# Minibinder design review: Bacillaceae phage ABA sandwich domain-containing protein

The target is a phage ABA sandwich domain-containing protein from Bacillaceae.

Target sequence: MDYREVLARRVMGWRLQSAGKWFDSQEKRIIQGFDPSKNPEQADMLVQQLETFGFRYRQSGTYTVCFENEFHKICESGSSREEAITNAAYALAENEPVPSEWF

Starting binder sequence: MTLEEVVDRLLGKRAERSPAHAEIIRRMTKKMIRWLKLVEKGEATEEDDRQMPAILFMVRLLFLDLSDEDPEELEELIQQIVKLIEKRIKKNR

Folding the sequences together gives this model.
């Protein structure tokens, strides 16, 4: 699955309408073209969404971003702030969502 | 309809794909139900409120792992709970 699709579905909770077009049921809007690694506004959308799920956002040094909530912590780097945010959000969305002791 | 009944209906046949994940979703749903009762009684703590957003994040991801479809009903429910948490946090600040 394309990383942009992973982020749109698993982080943002958006529904695919057609190729490259997403429906945001929270804000009742269409998002055309979601590429947060290249768009600061869309990277900020990822941050804001993760914050509603209790993640604290931290940036350290040159483009290392961390998200931490009650059960998860991930830190990733990139060549820009947008890329670092995108890489960290993707790692959260792709990893096993529950600690192994829950099984 | 209770929250547990909504979750069980949305799980449906999907539970057969991964019974372990379905059981975890049910356990998390029970935690959410207990939290809602604490909120109604005015007994929910700040620690209780902090845990719910993280549990909601996990529930969404687990559900997406079980389904090839976008569960709009689940997302609507998640957003209702997120708004309740935001209102509680704002009121306590």
């Amino acid at each position: 699955m394309d990383y942009r699709e992973v982020l749109a579905r698993r982080v943002m909770g958006w529904r695919l309408q057609s190729a490259g077009k997403w429906f945001d049921s929270q804000e009742k809007r269409i998002i055309q073209g979601f590429d947060p690694s290249k768009n600061p506004e869309q990277a900020d959308m990822l941050v804001q969404q993760l914050e509603t799920f209790g993640f604290r956002y931290r940036q350290s040094g040159t483009y290392t971003v961390c998200f931490e909530n009650e059960f998860h912590k991930i830190c990733e780097s990139g060549s820009s702030r947008e890329e670092a945010i995108t890489n960290a959000a993707y790692a959260l969305a792709e990893n096993e969502p529950v600690p192994s002791e829950w099984f | 309809m209770t929250l547990e009944e909504v979750v069980d209906r949305l799980l449906g046949k999907r539970a057969e794909r991964s019974p372990a994940h379905a059981e975890i979703i049910r356990r998390m749903t029970k935690k959410m139900i207990r939290w809602l009762k604490l909120v109604e009684k005015g007994e929910a703590t700040e620690e209780d409120d902090r845990q719910m957003p993280a549990i909601l994040f996990m529930v969404r991801l687990l559900f997406l792992d079980l389904s090839d479809e976008d569960p709009e009903e689940l997302e609507e429910l998640i957003q209702q709970i997120v708004k309740l948490i935001e209102k509680r946090i704002k009121k306590n600040r």

Nothing here is measured; all structures and effects on binding are computed predictions.

## P53K and M58E

The mutant with P53K and M58E, both in binder helix 4, is predicted to bind more strongly than the starting design. K53 keeps the proline's contact with target F53 and also reaches G54. E58 stays against target F71 and H72, trades P97 for V98, and adds a hydrogen bond to H72. That bond may help, as may removing a proline from a helix, but their contributions cannot be separated. Both substitutions are carried forward.

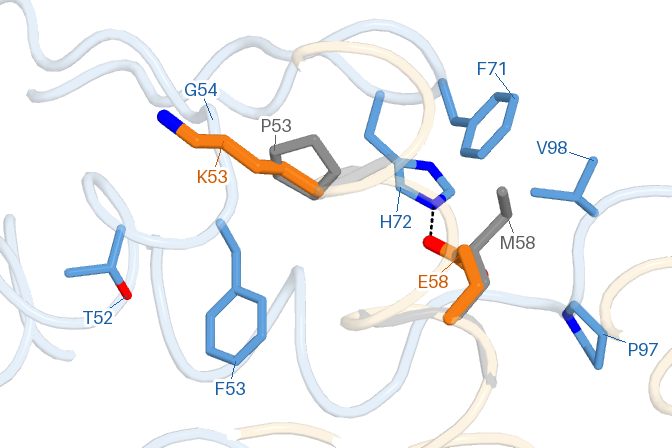
P53K and M58E, with old side chains in gray, new ones in orange, and target residues including F53, G54, F71 and H72 in blue. Throughout, dashed lines are the polar contacts of just the one model drawn; a bond that most other predictions lack is treated as absent in the text.

## A54I and S67D

For A54I in helix 4 with S67D in a loop, the predicted consequence is a loss of binding. I54 keeps the alanine's contacts with target E70 and F71 and adds W102, but binder I55 and E58 come away from target F71, which suggests crowding by the branched side chain. D67 gives up only a marginal contact with target R9. Either substitution could be responsible, and neither is kept.

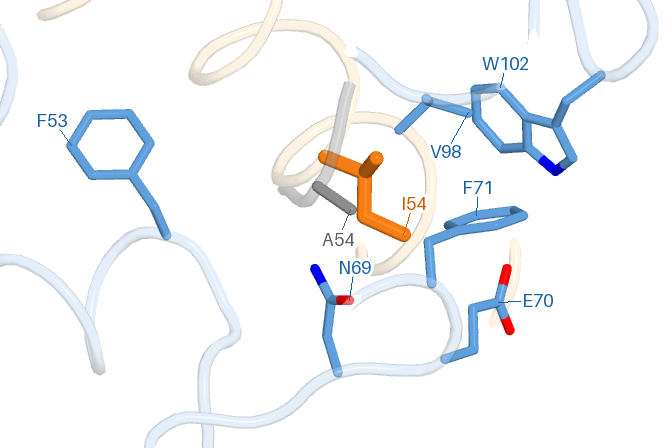
A54I beside target E70, F71 and W102.

## R27Y and R60I

The computed verdict on R27Y with R60I is much worse binding, and the pair is dropped. In the best design so far, R27 in helix 3 hydrogen-bonds to the backbone of target S100 and rests on F103. R60 in helix 4 bonds to the backbone of target R10 and V11 and lies against G13 and F53. An isoleucine side chain cannot make such bonds, though the mutant has no reliable modelled complex to show what gives way.

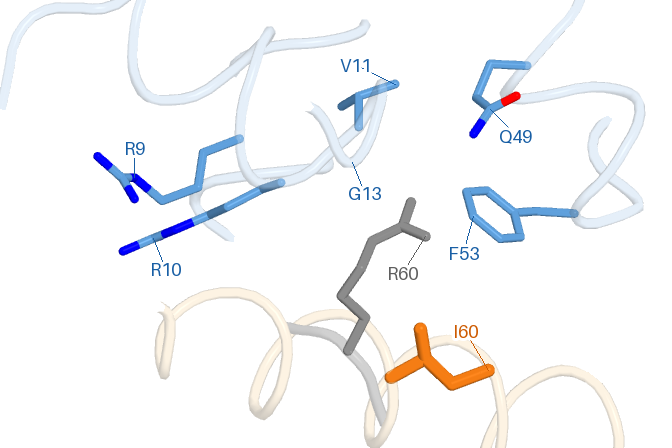
R60I near target R10, V11, G13 and F53.

## R60N

With R60N alone, the binder's predicted hold on the target is far looser. Asparagine still bonds to the backbone of target R10 but loses V11, G13 and F53. The position appears to need arginine's reach, which lets it donate hydrogen bonds to the backbone while lying against an aromatic ring. R60 stays.

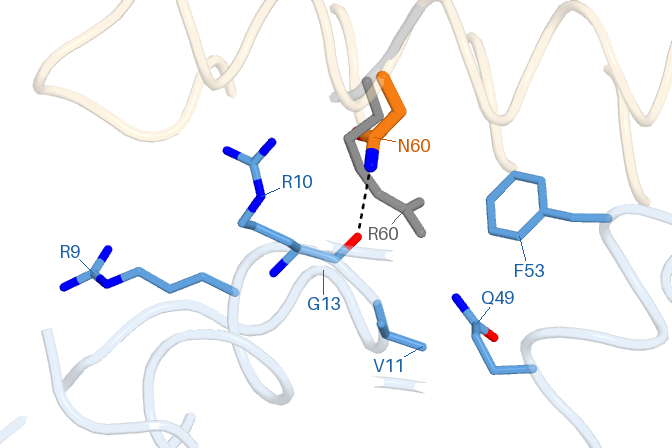
R60N with target R10, V11, G13 and F53.

## L64Q

Carrying L64Q in helix 4, the binder is essentially unchanged in predicted binding. Glutamine rests against target R10 as leucine does, and adds a hydrogen bond to the backbone of target R9. The new bond may only repay the cost of taking a polar group out of water. L64 is retained.

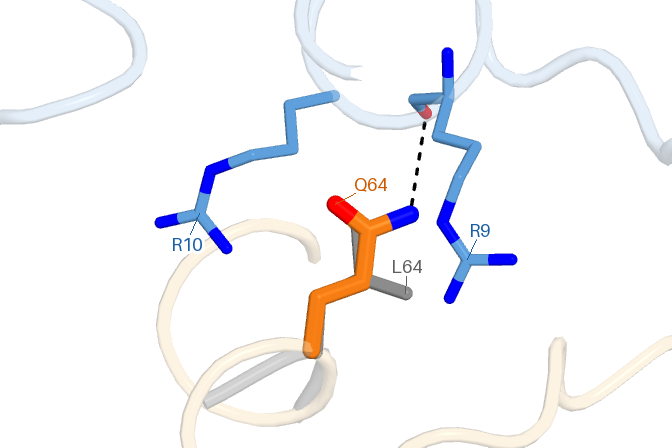
L64Q next to target R9 and R10.

## L61Q

As a variant of the best design so far, L61Q is predicted to be a stronger binder. Leucine at this helix 4 position simply leans on target R10, whereas glutamine hydrogen-bonds to its backbone. An amide probably suits this polar stretch, which binder R60 also engages. The gain comes even though binder R27 loses its bond to target S100 and its contact with F103. L61Q is carried forward with P53K and M58E.

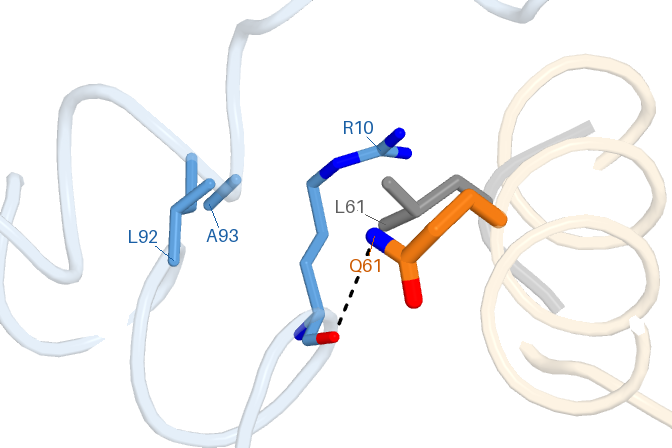
L61Q among target R10, L92 and A93.

## E69G and E72W

The pair E69G and E72W brings a predicted loss in complex formation. Glycine removes the salt bridge from the binder's loop to target R15, and W72 in helix 5 lies against R15 where the glutamate meets target S25. The salt bridge from binder R50 to target E70 also disappears. The new packing seems not to make up for the lost charge pairs, and the mutant is set aside.

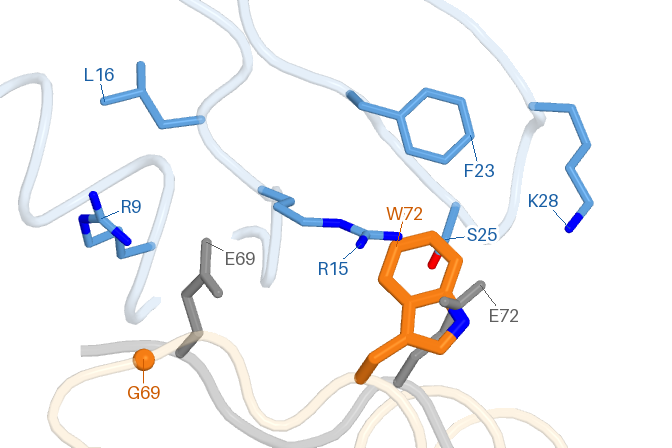
E69G and E72W near target R9, R15 and S25.

## M28F

For M28F in helix 3, the verdict is that predicted binding holds about steady. Both side chains sit against target F103, so an aromatic ring appears to offer no advantage over methionine. Elsewhere, binder R27 regains target F103 while binder Q79 loses its hydrogen bond to target Q26. M28 stays.

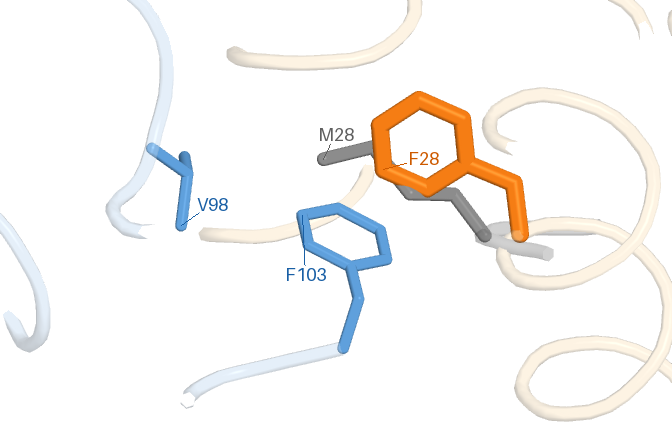
M28F beside target V98 and F103.

## E58R and E69N

The substitutions E58R and E69N leave the modelled hold on the target far looser. R58 keeps target V98 but leaves F71 and H72, bonding instead to the backbone of L92. N69 loses the salt bridge to target R15 and only grazes R9. A long, positive side chain may fit poorly beside target H72, but the lost loop charge could matter as well. Neither is adopted.

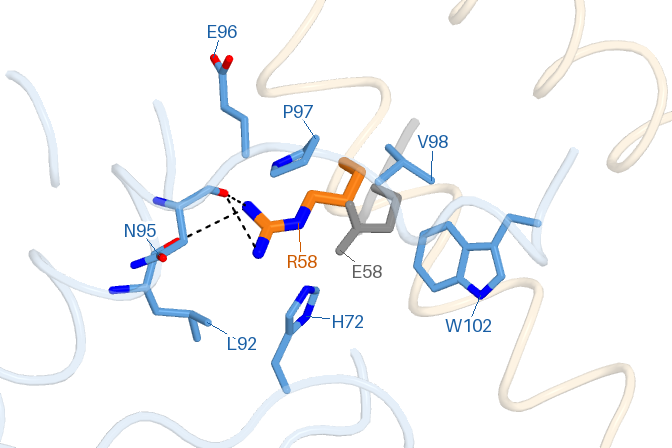
E58R with target H72, L92 and V98.

## K53R and E58V

With K53R and E58V, the binder is expected to bind about as well as the best design so far. R53 retains target F53 and G54 and adds a hydrogen bond to the backbone of E51. V58 gives up target F71 and H72 and settles against P97, V98 and W102. The bond to H72 thus seems replaceable, though one substitution may be offsetting the other. K53 and E58 remain.

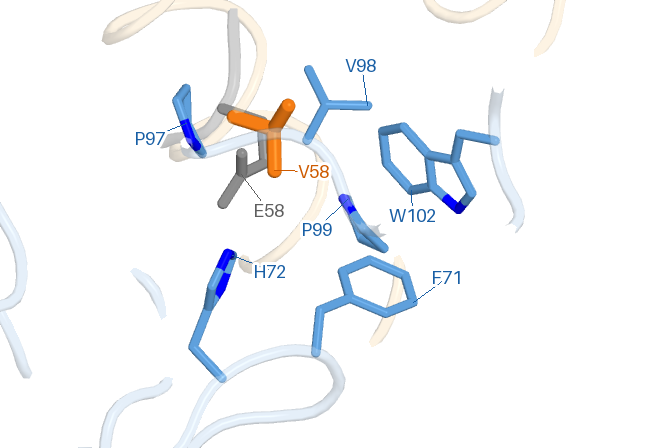
E58V among target F71, H72, P97, V98 and W102.

## F57L and R60A

The mutant combining F57L and R60A is predicted to be a far weaker binder and is discarded. It cannot be placed on the target with confidence. In the best design so far, F57 in helix 4 nestles among target L50, F53 and F55, while R60 ties down the target backbone at R10 and V11. Alanine cannot supply those bonds, and leucine presumably covers less of the hydrophobic patch.

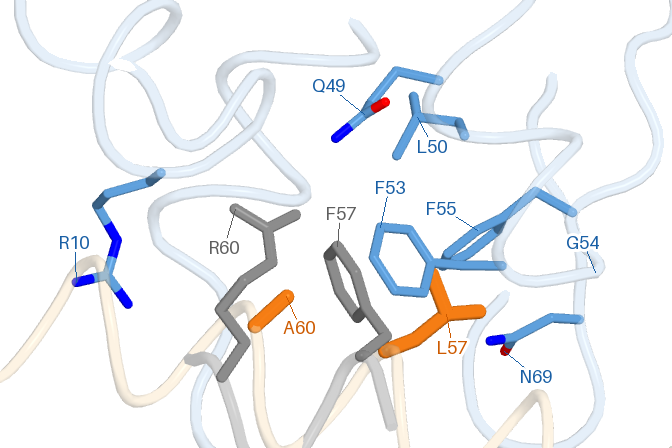
F57L and R60A laid onto the earlier design's pose, with target R10, L50, F53 and F55.

## F57V and D65Y

F57V together with D65Y produces a large computed loss of binding, with no dependable bound structure. Valine is much smaller than the ring it replaces against target L50, F53 and F55. Tyrosine, further along helix 4, lacks the charge that pairs D65 with target R10. Both are plausible costs, and neither substitution is kept.

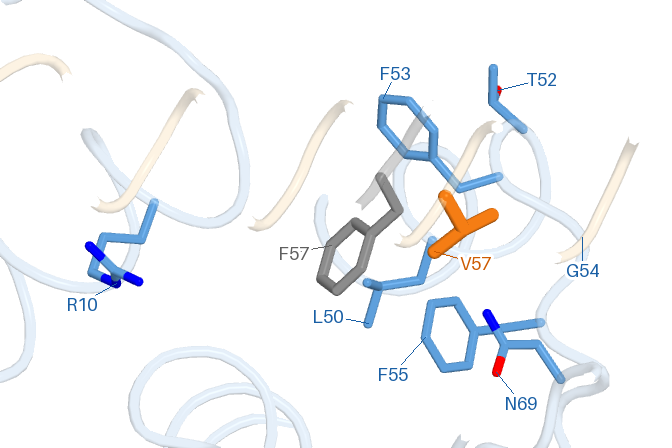
F57V superimposed on the earlier design's pose, near target L50, F53 and F55.

## F57R

On F57R alone, the verdict is much worse predicted binding, again without a trustworthy complex. Arginine would bring a charge into the nonpolar cluster of target L50, F53 and F55, probably a poor exchange for a phenyl ring. F57 stays.

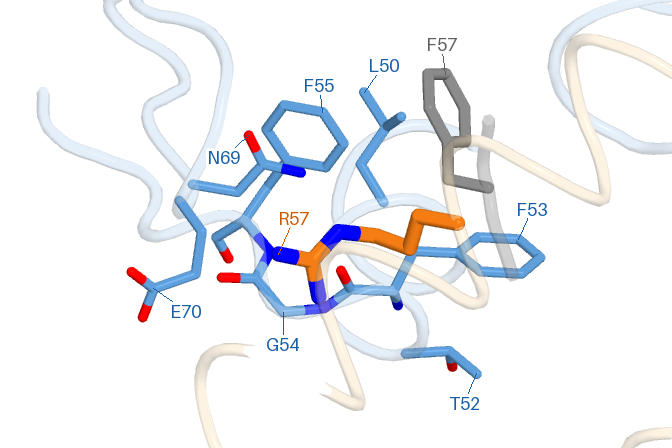
F57R placed on the earlier design's pose, facing target L50, F53 and F55.

## F57L

When the only change is F57L, the predicted grip is far looser and no convincing bound arrangement emerges. Hydrophobic character is therefore not enough: target L50, F53 and F55 seem to need the size and flat aromatic face of phenylalanine. The substitution is damaging even with binder R60 intact, and it is rejected.

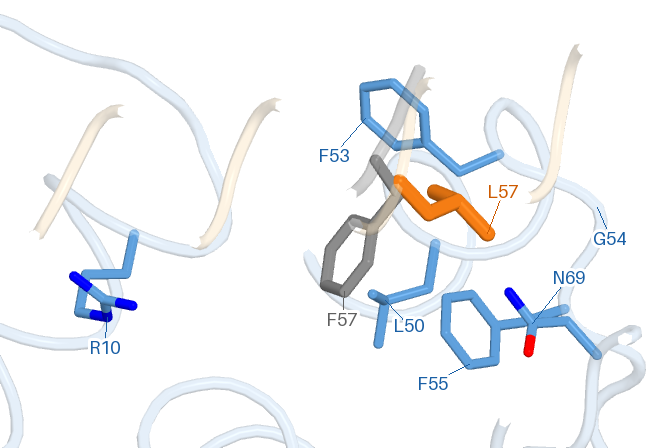
F57L overlaid on the earlier design's pose, with target L50, F53 and F55.

## L56Y and E75Y

Bearing L56Y in helix 4 and E75Y in helix 5, the binder is severely impaired in predicted binding. Y56 still meets target F53, and position 75 only skims the target before and after. However, binder F57 loses target L50, and binder R50 loses its salt bridge to target E70. Extra bulk may shift helix 4 out of place, though neither tyrosine is tried alone. Both are dropped.

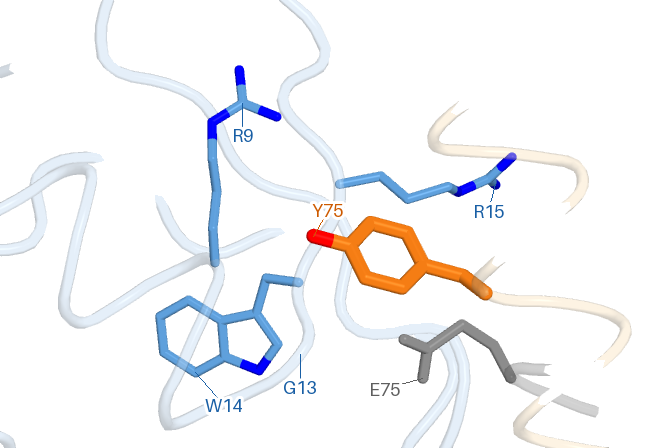
E75Y near target R9, G13 and W14, with the old binder laid onto the new pose.

## K53D and E58S

Relative to the best design so far, the mutant with K53D and E58S is predicted to bind far more weakly. There is no reliable complex to explain why. Aspartate reverses the charge and shortens the side chain that lies along target F53 and G54, while serine is probably too short to span target F71, H72 and V98. K53 and E58 are retained.

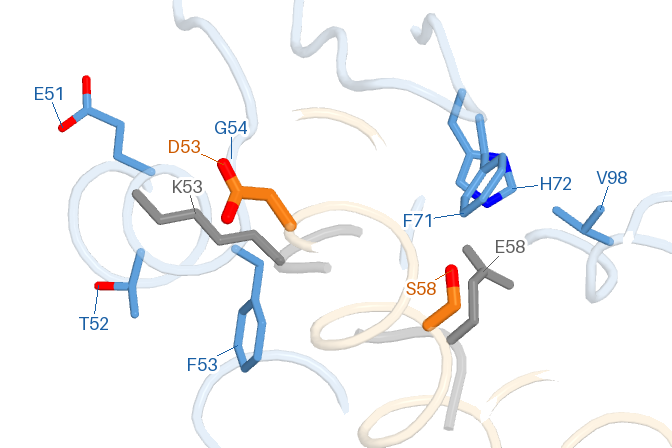
K53D and E58S laid onto the earlier design's pose, with target F53, G54, F71 and H72.

## R60N and V82N

The expected result of R60N with V82N is a loss of binding, so neither is kept. N60 makes only a glancing contact with target R10, without arginine's backbone bonds, and N82 in helix 5 largely lets go of target T52. The drop is milder than for R60N alone, perhaps because binder Q61, absent then, gains a hydrogen bond to target R10. With the backgrounds differing, the comparison does not show that V82N helps.

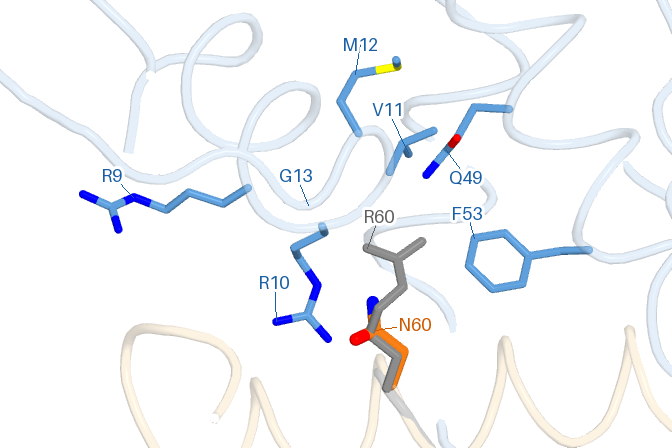
R60N beside target R10, V11 and F53.

## E58S and P71M

For E58S with P71M, the modelled verdict is much worse binding. Serine turns to target P97, bonding to its backbone, and abandons F71, H72 and V98. The salt bridge from binder D65 to target R10 is also lost. Binder P71 hardly reaches target R15 and M71 has no lasting contact, but the proline may shape its loop, so serine cannot take all the blame. The pair is not adopted.

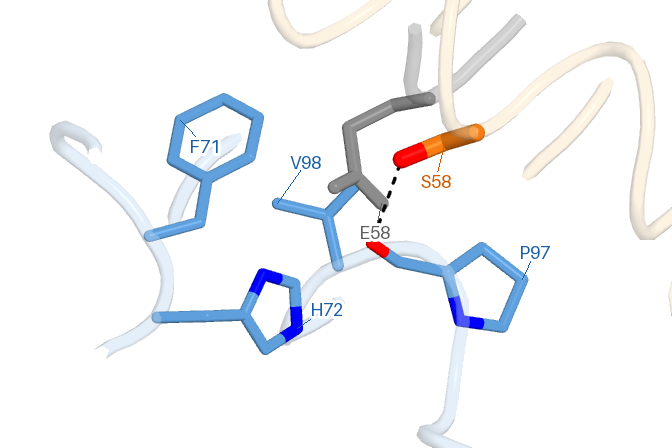
E58S among target F71, H72, P97 and V98.

## The resulting design: P53K, M58E and L61Q

The best design overall carries P53K, M58E and L61Q. It is predicted to bind better than the starting design, and its interface is modelled with confidence.

Final binder sequence: MTLEEVVDRLLGKRAERSPAHAEIIRRMTKKMIRWLKLVEKGEATEEDDRQMKAILFEVRQLFLDLSDEDPEELEELIQQIVKLIEKRIKKNR

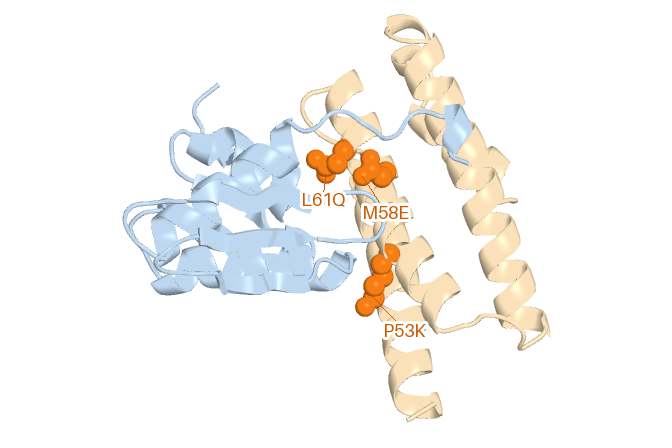
The whole final complex, with the target in pale blue, the binder in pale orange, and side chains that differ from the start as orange spheres.

## What this target wants from a binder

The predictions favor an interface carried by binder helix 4, with an aromatic anchor beside hydrogen bonds to the target backbone. The clearest evidence, from single substitutions, supports phenylalanine at binder position 57 against target L50, F53 and F55, arginine at 60 reaching the backbone of target R10 and V11, and glutamine at 61 bonding to the backbone of target R10. Binder positions 28 and 64 are more forgiving, accepting phenylalanine and glutamine respectively without predicted gain.

Paired substitutions give less certain guidance. They favor a long, positive side chain at binder position 53, either lysine with glutamate at 58 or arginine with valine at 58. They also support keeping binder D65 and E69 acidic, opposite target R10 and R15.

The predictions argue most firmly against shrinking or charging binder F57 and against shortening R60. More tentatively, they disfavor added bulk at binder positions 54 and 56, aspartate at 53, and serine or arginine at 58. A new contact is no guarantee of better predicted binding, especially when established ones are lost along the way.